Substitutions in a nanobody against a YqgF/RNase H-like protein

The target was a YqgF/RNase H-like domain-containing protein from Candidatus Peregrinibacteria.

Target sequence: MSSPTVLGFDIGTRHTGVAIAFADSGMAVTKDTIDHTSNEELLASIGALVAQHHVKHCILGLPRLPGGEEGGQAAFVRSIGDKLAQKGMKVSYIDERYTTARNSQYDGNAAAACSILTIYLERTKNLT

Starting nanobody, numbered sequentially along the chain: EVQLVESGGGLVQAGGSLRLSCVASGITVRDHPMAWYRQPPGNERDWVATIFRDWIMEADSVKGRFTVSRDNAKNTLYLQMNSLEPEDTATYYCWDKTNKIWGQGTLVTVSS

The two are predicted to dock like this:
């Protein structure tokens, strides 16, 4: 029985990293970064990816403060997640404090999104 | 070669309507996420609407007034603009997100 296809996102203010785990693979791979200037534009781009890949579950990285509190960036991410949920998506969050992401300008967003998805996949695998 | 050609712009009074067209060649509009953007005079481009198959979203600033649609047989993307306001004055561009190709733009001027 294969896992469902899921999308993972590392949401930034102007650039959002994207990763996908196809149902047959179960491994996270990167997709093109979303460039955006508004929340609405980002939501529209995410929705197009969801439709393209028939995804029902989105995994969002949640950038908590070192003490575990949610700051303004986390509130931003949650607002995106809430709107995705209003449109019928299942939304899960992965705490970014414990992800390992590369600092490369072009690889950092995609690497972070892959790390987010990898952590999610490892958690669901361990529930069996 | 992928080309996008916008048309339908012009001068219209506030409260009026226009329909913009974006004819595509070298791609099938059904298979690509397509979008409308606009660039008001002296400002940056702003996102207006996105369409991909059954997924449609318009910016809050135009929601209820603008409707994006497509005609797959004509390989054409449309933007129906109703209840136009002077703030809608801009050059409107069609965008193919997959190939990162813009059209040449079509100017819409809304007079007070």
């Amino acid at each position: 029985m294969s896992s469902p296809t899921v999308l993972g996102f590392d949401i930034g203010t102007r650039h959002t990293g994207v990763a996908i785990a196809f149902a047959d693979s179960g491994m996270a791979v990167t997709k093109d970064t979303i460039d955006h200037t508004s929340n609405e534009e980002l939501l529209a781009s995410i929705g197009a990816l969801v439709a393209q890949h028939h995804v029902k579950h989105c995994i969002l990285g949640l950038p908590r403060l070192p003490g575990g509190e949610e700051g303004g960036q986390a509130a931003f991410v949650r607002s995106i997640g809430d709107k995705l949920a209003q449109k019928g998506m299942k939304v899960s969050y992965i705490d970014e404090r414990y992800t390992t992401a590369r600092n490369s300008q072009y690889d950092g967003n995609a690497a972070a999104a892959c790390s987010i998805l990898t952590i999610y996949l490892e958690r669901t695998k361990n529930l069996t | 070669e992928v080309q996008l050609v916008e048309s339908g712009g012009g001068l219209v009074q506030a409260g009026g309507s226009l329909r913009l067209s974006c004819v595509a060649s070298g791609i099938t509009v059904r298979d690509h996420p397509m979008a409308w953007y606009r660039q008001p005079p002296g400002n940056e481009r702003d996102w207006v609407a996105t369409i991909f198959r059954d997924w449609i979203m318009e910016a809050d600033s135009v929601k209820g007034r603008f409707t994006v649609s497509r005609d797959n047989a004509k390989n054409t993307l449309y933007l129906q603009m109703n209840s136009l306001e002077p703030e809608d004055t801009a050059t409107y561009y069609c965008w193919d997100k997959t190939n990162k190709i813009w059209g040449q733009g079509t100017l819409v001027t809304v007079s007070s």

All structures and binding effects described here were predicted by computation, and none was measured.

The first candidate put tyrosine in place of Trp55, a CDR2 residue that lay against the target's Ala44, Gly47, Ala48 and Lys87 and hydrogen-bonded to the Ala44 backbone. Predicted affinity rose, and this became the parent sequence. Tyrosine kept everything but the Lys87 contact, so a single ring may have been a better fit for this flat stretch of helix.

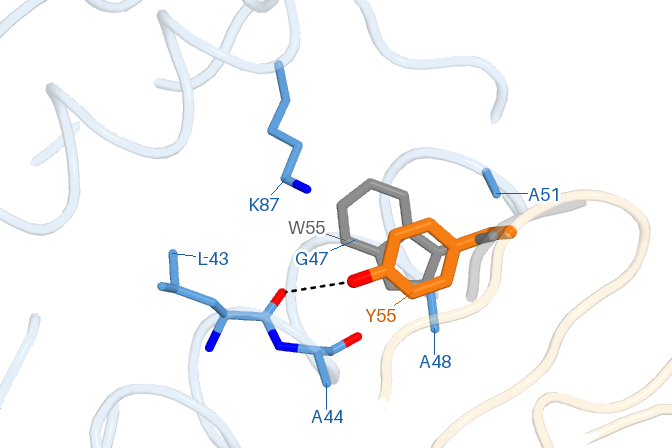
Tyrosine (orange) in place of Trp55 (gray), with target residues including Ala44, Gly47, Ala48 and Lys87 in blue. Each close-up shows one of several predicted models, with close polar atoms joined by dashes; a bond that most other predictions lack is treated as absent in the text.

Next came methionine in place of the new Tyr55, whose ring covered the target's Ala44, Gly47 and Ala48. The substitution was predicted to weaken binding greatly. No reliable bound arrangement emerged, perhaps because such small target residues need a broad, rigid partner.

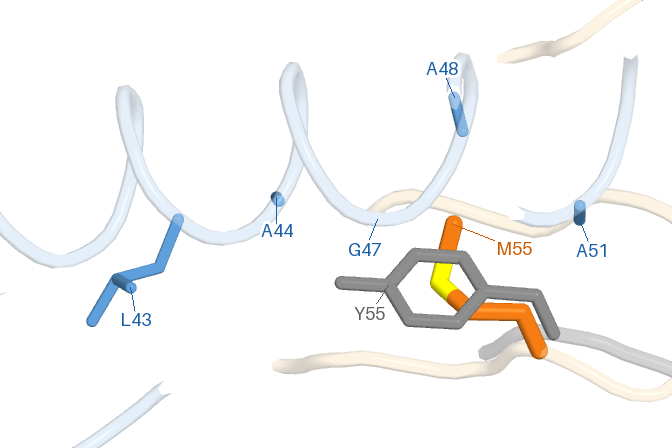
Methionine in place of Tyr55, near target Ala44, Gly47 and Ala48.

Leucine was tried in place of Thr50, a CDR2 residue that only grazed the target's Ala44 and Ala48. This was predicted to strengthen binding and was carried forward. Leucine settled against both alanines, and the added nonpolar packing probably outweighed two losses: the hydrogen bond from binder Tyr55, and the contact between binder Lys100 and target Asp32.

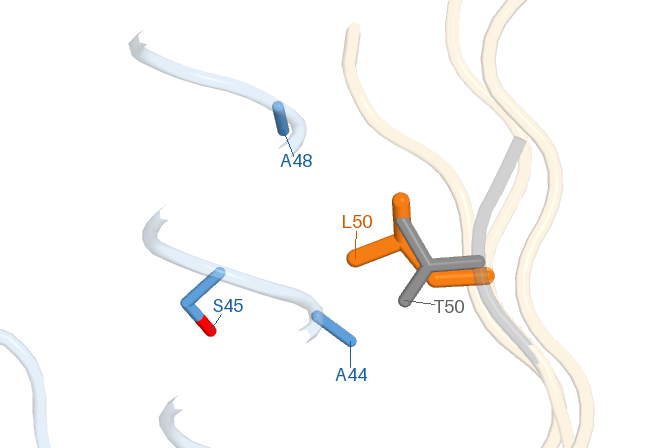
Leucine in place of Thr50, beside target Ala44, Ser45 and Ala48.

With isoleucine in place of Leu50, which rested on those two alanines, predicted affinity fell. Isoleucine reached only target Ala44, and binder Met57 left target Glu40, although the binder's Tyr55 hydrogen bond and Lys100 contact returned. Branching close to the backbone seemed less suited to spanning both alanines.

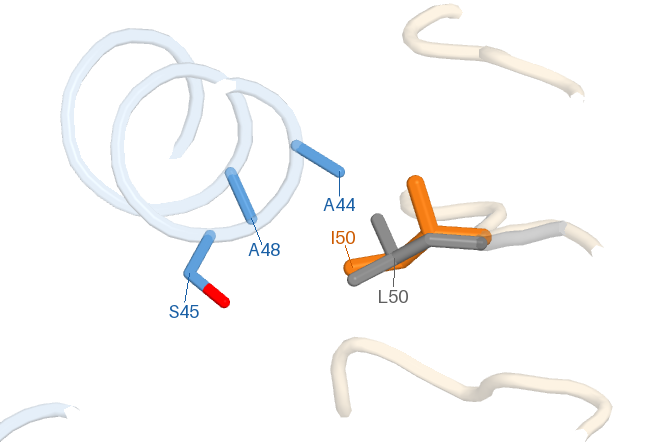
Isoleucine in place of Leu50, beside target Ala44, Ser45 and Ala48.

Another candidate had asparagine in place of Arg53, a CDR2 residue that just brushed the target's Gln52. It was predicted to diminish binding. Asparagine made no lasting contact, while binder Pro33 gained target Gln52 and binder Met57 lost target Glu40. These small shifts did not clearly explain the result.

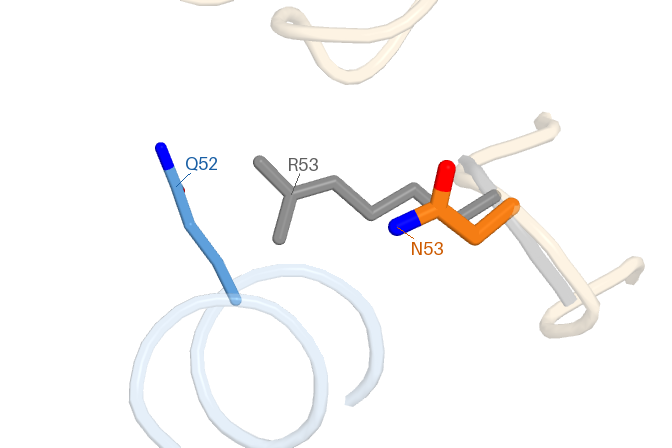
Asparagine in place of Arg53, with target Gln52.

Threonine went in place of the binder's Tyr55, which still lay over target Ala44, Gly47 and Ala48. Predicted affinity fell sharply, and the complex could not be modelled with confidence. Together with the methionine result, this suggested that the patch needed an aromatic ring.

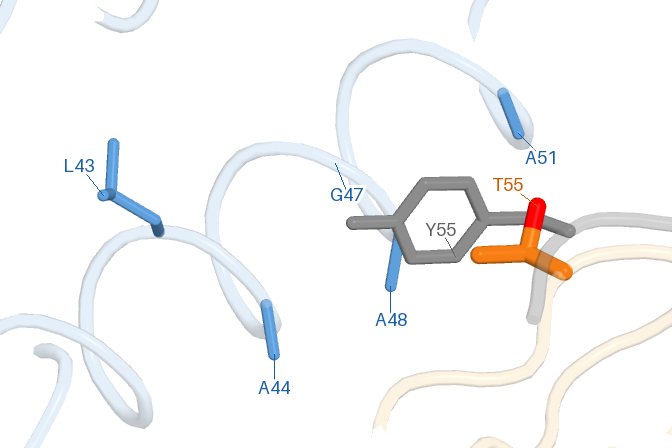
Threonine in place of Tyr55, near target Ala44, Gly47 and Ala48.

In CDR3, tyrosine was put in place of Lys100, which had no stable target contact in the parent sequence. The substitution was predicted to weaken binding considerably. Tyrosine hydrogen-bonded to target Asp32, and binder Lys97 abandoned target Ser45 for a salt bridge with that same aspartate. Binder Tyr55 also gained target Ala51, while binder Met57 lost target Glu40. The new polar contacts may have come at the expense of the fit along the helix.

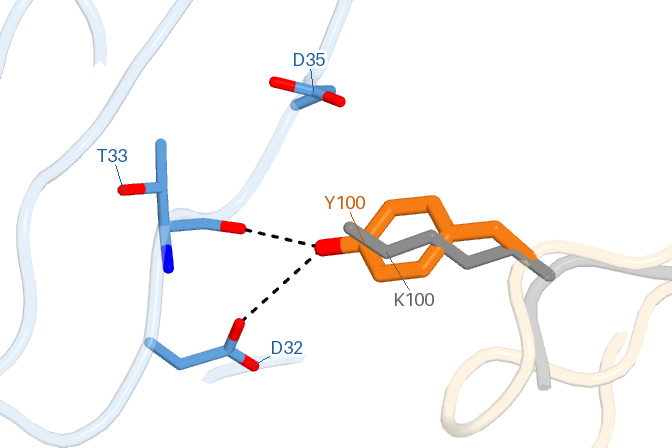
Tyrosine in place of Lys100, near target Asp32, Thr33 and Asp35.

Isoleucine was then tried in place of Phe52, the CDR2 residue leaning on the target's Ala48, Ala51 and Gln52. A large fall in predicted affinity followed, with no dependable placement of the nanobody. Hydrophobicity alone was apparently no substitute for the ring's reach and flat face.

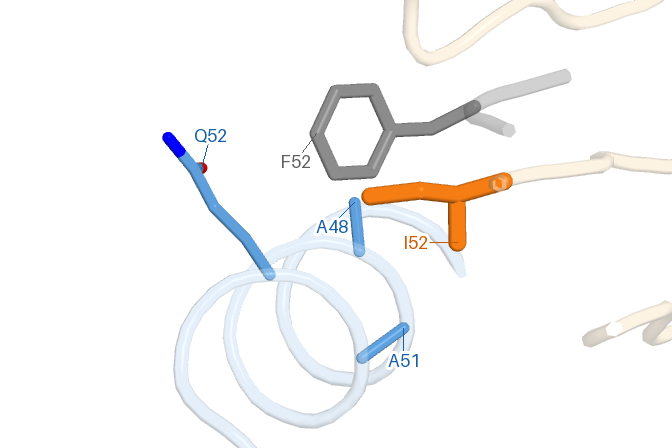
Isoleucine in place of Phe52, with target Ala48, Ala51 and Gln52.

In CDR1, a candidate carried leucine in place of Pro33, which touched the target's Ala48. Predicted affinity fell. Leucine kept that contact and binder Tyr55 regained its hydrogen bond, but binder Phe52 lost target Ala51, and binder Met57 lost target Glu40 and Leu43. The larger residue plausibly nudged CDR2 out of position.

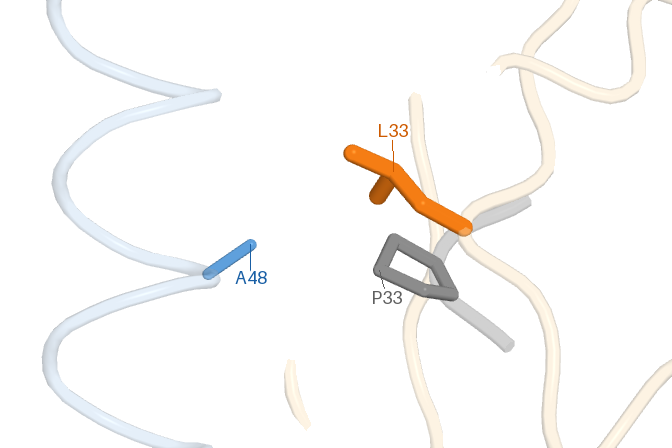
Leucine in place of Pro33, beside target Ala48.

Leucine in place of the binder's Phe52 changed the side chain covering target Ala48, Ala51 and Gln52. This was predicted to diminish binding severely, and no convincing complex was obtained. Since leucine fared like isoleucine, the missing ring was a likelier cause than the position of the branch.

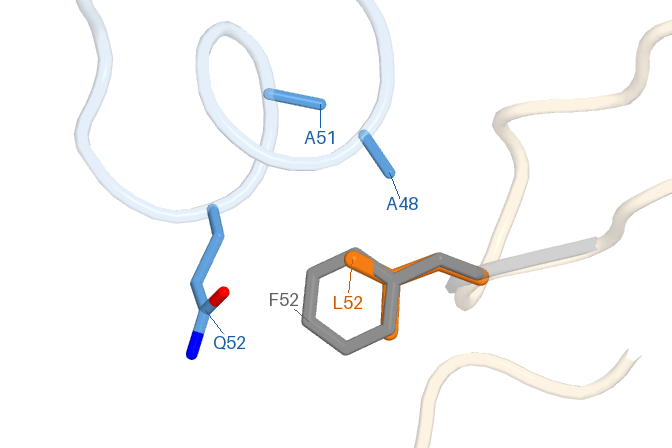
Leucine in place of Phe52, with target Ala48, Ala51 and Gln52.

With phenylalanine in place of the binder's Pro33, which sat against target Ala48, predicted affinity fell steeply. The ring reached target Ala48, Leu49 and Gln52. Binder Tyr55 recovered its hydrogen bond, and binder Lys97 and Lys100 formed salt bridges with target Glu41 and Asp35, respectively. Yet the binder's Phe52 and Met57 lost the same contacts as with leucine at position 33, suggesting that bulk here disturbed CDR2 more than the additions could repay.

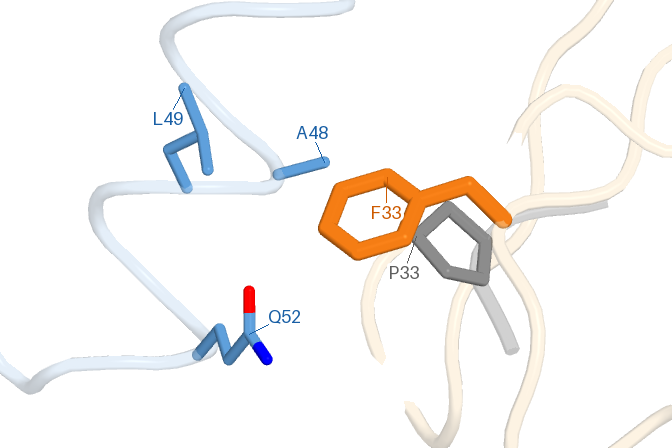
Phenylalanine in place of Pro33, near target Ala48, Leu49 and Gln52.

Phenylalanine was also put in place of Met57, a CDR2 residue lying along the target's Glu40, Leu43 and Ala44. It was predicted to weaken binding markedly. The ring met target Ala44 and Gly47, while binder Tyr55 gave up target Gly47 and Ala48 and picked up Ala51. Lacking methionine's slender shape, the ring seemed to intrude on the tyrosine's site.

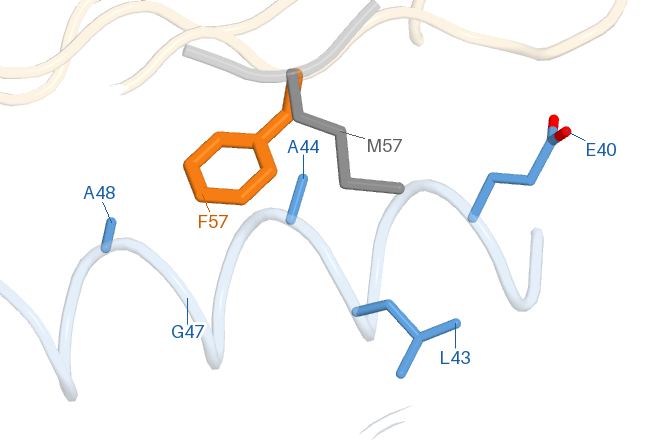
Phenylalanine in place of Met57, with target Glu40, Leu43, Ala44, Gly47 and Ala48.

The next candidate had valine in place of the binder's Leu50, which bridged target Ala44 and Ala48. Predicted affinity fell far below that of the parent sequence, and the binding geometry was uncertain. Like threonine and isoleucine, valine branches early and probably lacked leucine's reach.

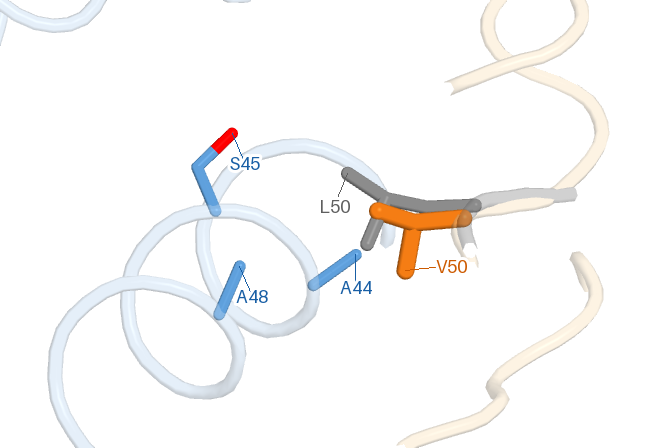
Valine in place of Leu50, beside target Ala44, Ser45 and Ala48.

Leucine went in place of the binder's Met57, the neighbour of target Glu40, Leu43 and Ala44. The substitution was predicted to diminish binding greatly and gave no trustworthy model of the complex. As with phenylalanine, the loss of a flexible, unbranched chain may have been responsible.

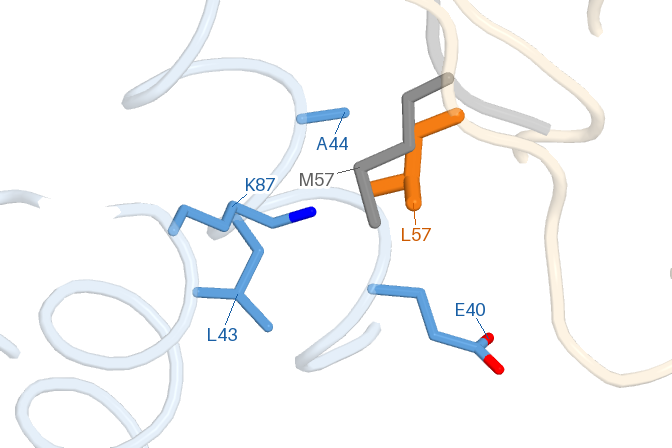
Leucine in place of Met57, near target Glu40, Leu43, Ala44 and Lys87.

Tyrosine was tried in place of the binder's Arg53, which made only glancing contact with target Gln52. Predicted affinity fell a long way, and the nanobody found no well-defined position. Both replacements thus suggested that arginine mattered, although its sparse contacts did not show why.

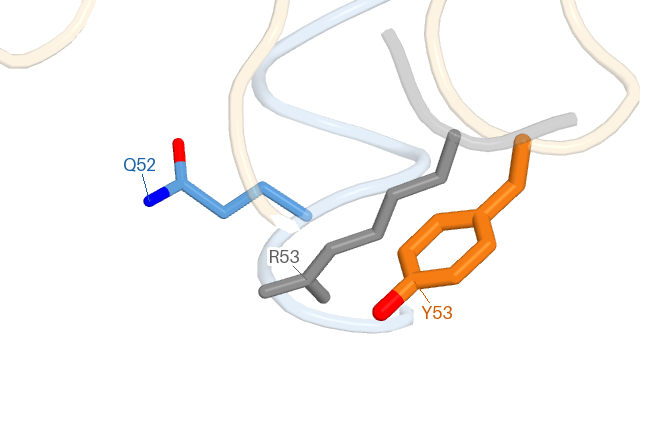
Tyrosine in place of Arg53, with target Gln52.

Tyrosine in place of the binder's Phe52 added a hydroxyl to the ring resting on target Ala48, Ala51 and Gln52. Predicted affinity was essentially unchanged, and the parent sequence kept phenylalanine. Tyrosine held target Ala51 and Gln52, though not Ala48, consistent with the aromatic ring being the important feature.

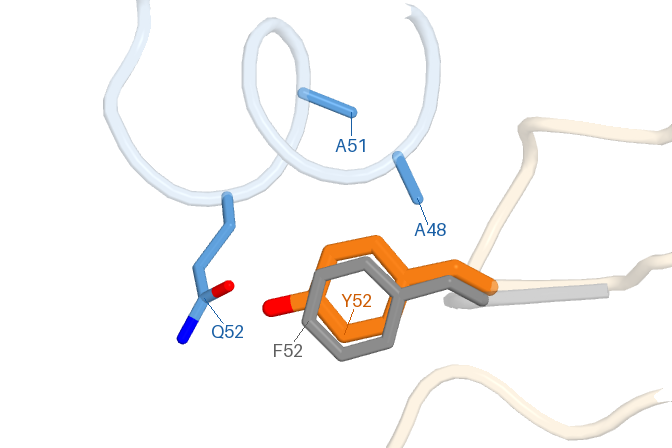
Tyrosine in place of Phe52, with target Ala48, Ala51 and Gln52.

Another candidate put arginine in place of the binder's Phe52, which touched those same three target residues. This was predicted to weaken binding substantially. No credible bound structure resulted, and a flexible, charged chain was presumably a poor match for the alanine-rich surface.

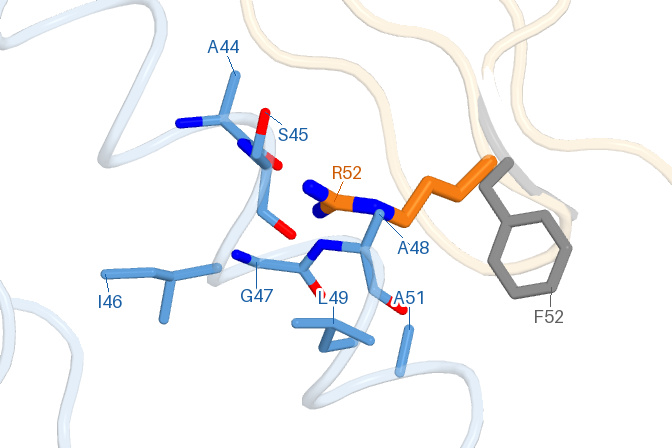
Arginine in place of Phe52, laid onto the parent sequence's pose, with target residues including Ala48 and Ala51.

In CDR3, methionine went in place of Lys97, which touched and hydrogen-bonded to the target's Ser45. The substitution was predicted to boost binding and was kept. Methionine lost the hydrogen bond but stayed against target Ser45 and reached Leu49, a likely better match for an uncharged chain. Binder Tyr55 and Lys100 also gained hydrogen bonds to the backbones of target Ala44 and Thr33, respectively, while binder Met57 lost target Glu40 and Leu43.

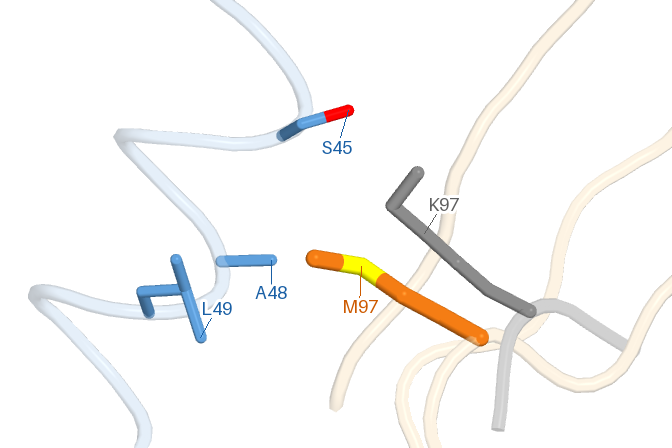
Methionine in place of Lys97, near target Ser45, Ala48 and Leu49.

The best design overall combined leucine in place of Thr50, tyrosine in place of Trp55 and methionine in place of Lys97. Its predicted affinity rose far above that of the starting nanobody, and its interface was modelled with confidence.

Final sequence: EVQLVESGGGLVQAGGSLRLSCVASGITVRDHPMAWYRQPPGNERDWVALIFRDYIMEADSVKGRFTVSRDNAKNTLYLQMNSLEPEDTATYYCWDMTNKIWGQGTLVTVSS

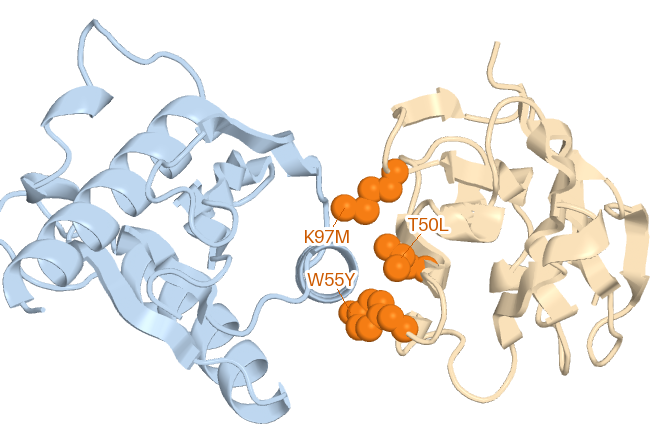
The whole final complex, with the target pale blue, the binder pale orange and the side chains that differ from the start as orange spheres.

The predictions favored a binder that covered the small residues of the target's helix with closely fitted, largely nonpolar side chains. They preferred aromatic rings at two binder positions: tyrosine at 55, over target Ala44, Gly47 and Ala48, and phenylalanine or tyrosine at 52, against target Ala51 and Gln52. Leucine suited binder position 50, spanning target Ala44 and Ala48, and methionine suited both 57, beside target Ala44, and 97, beside target Ser45 and Leu49. The binder's Pro33, Arg53 and Lys100 were best left alone, the lysine ending in a salt bridge with target Asp32. In the framework, Tyr37, Trp47 and Asp60 met the helix around target Glu40 and Glu41, and binder Glu44 paired with target Arg14, but these positions went untested.

The predictions disfavored nonaromatic residues at binder positions 52 and 55, early branching at 50, extra bulk at 33, and a branched or aromatic chain at 57. Added hydrogen bonds and salt bridges were no guarantee of higher predicted affinity when the existing packing along the helix shifted.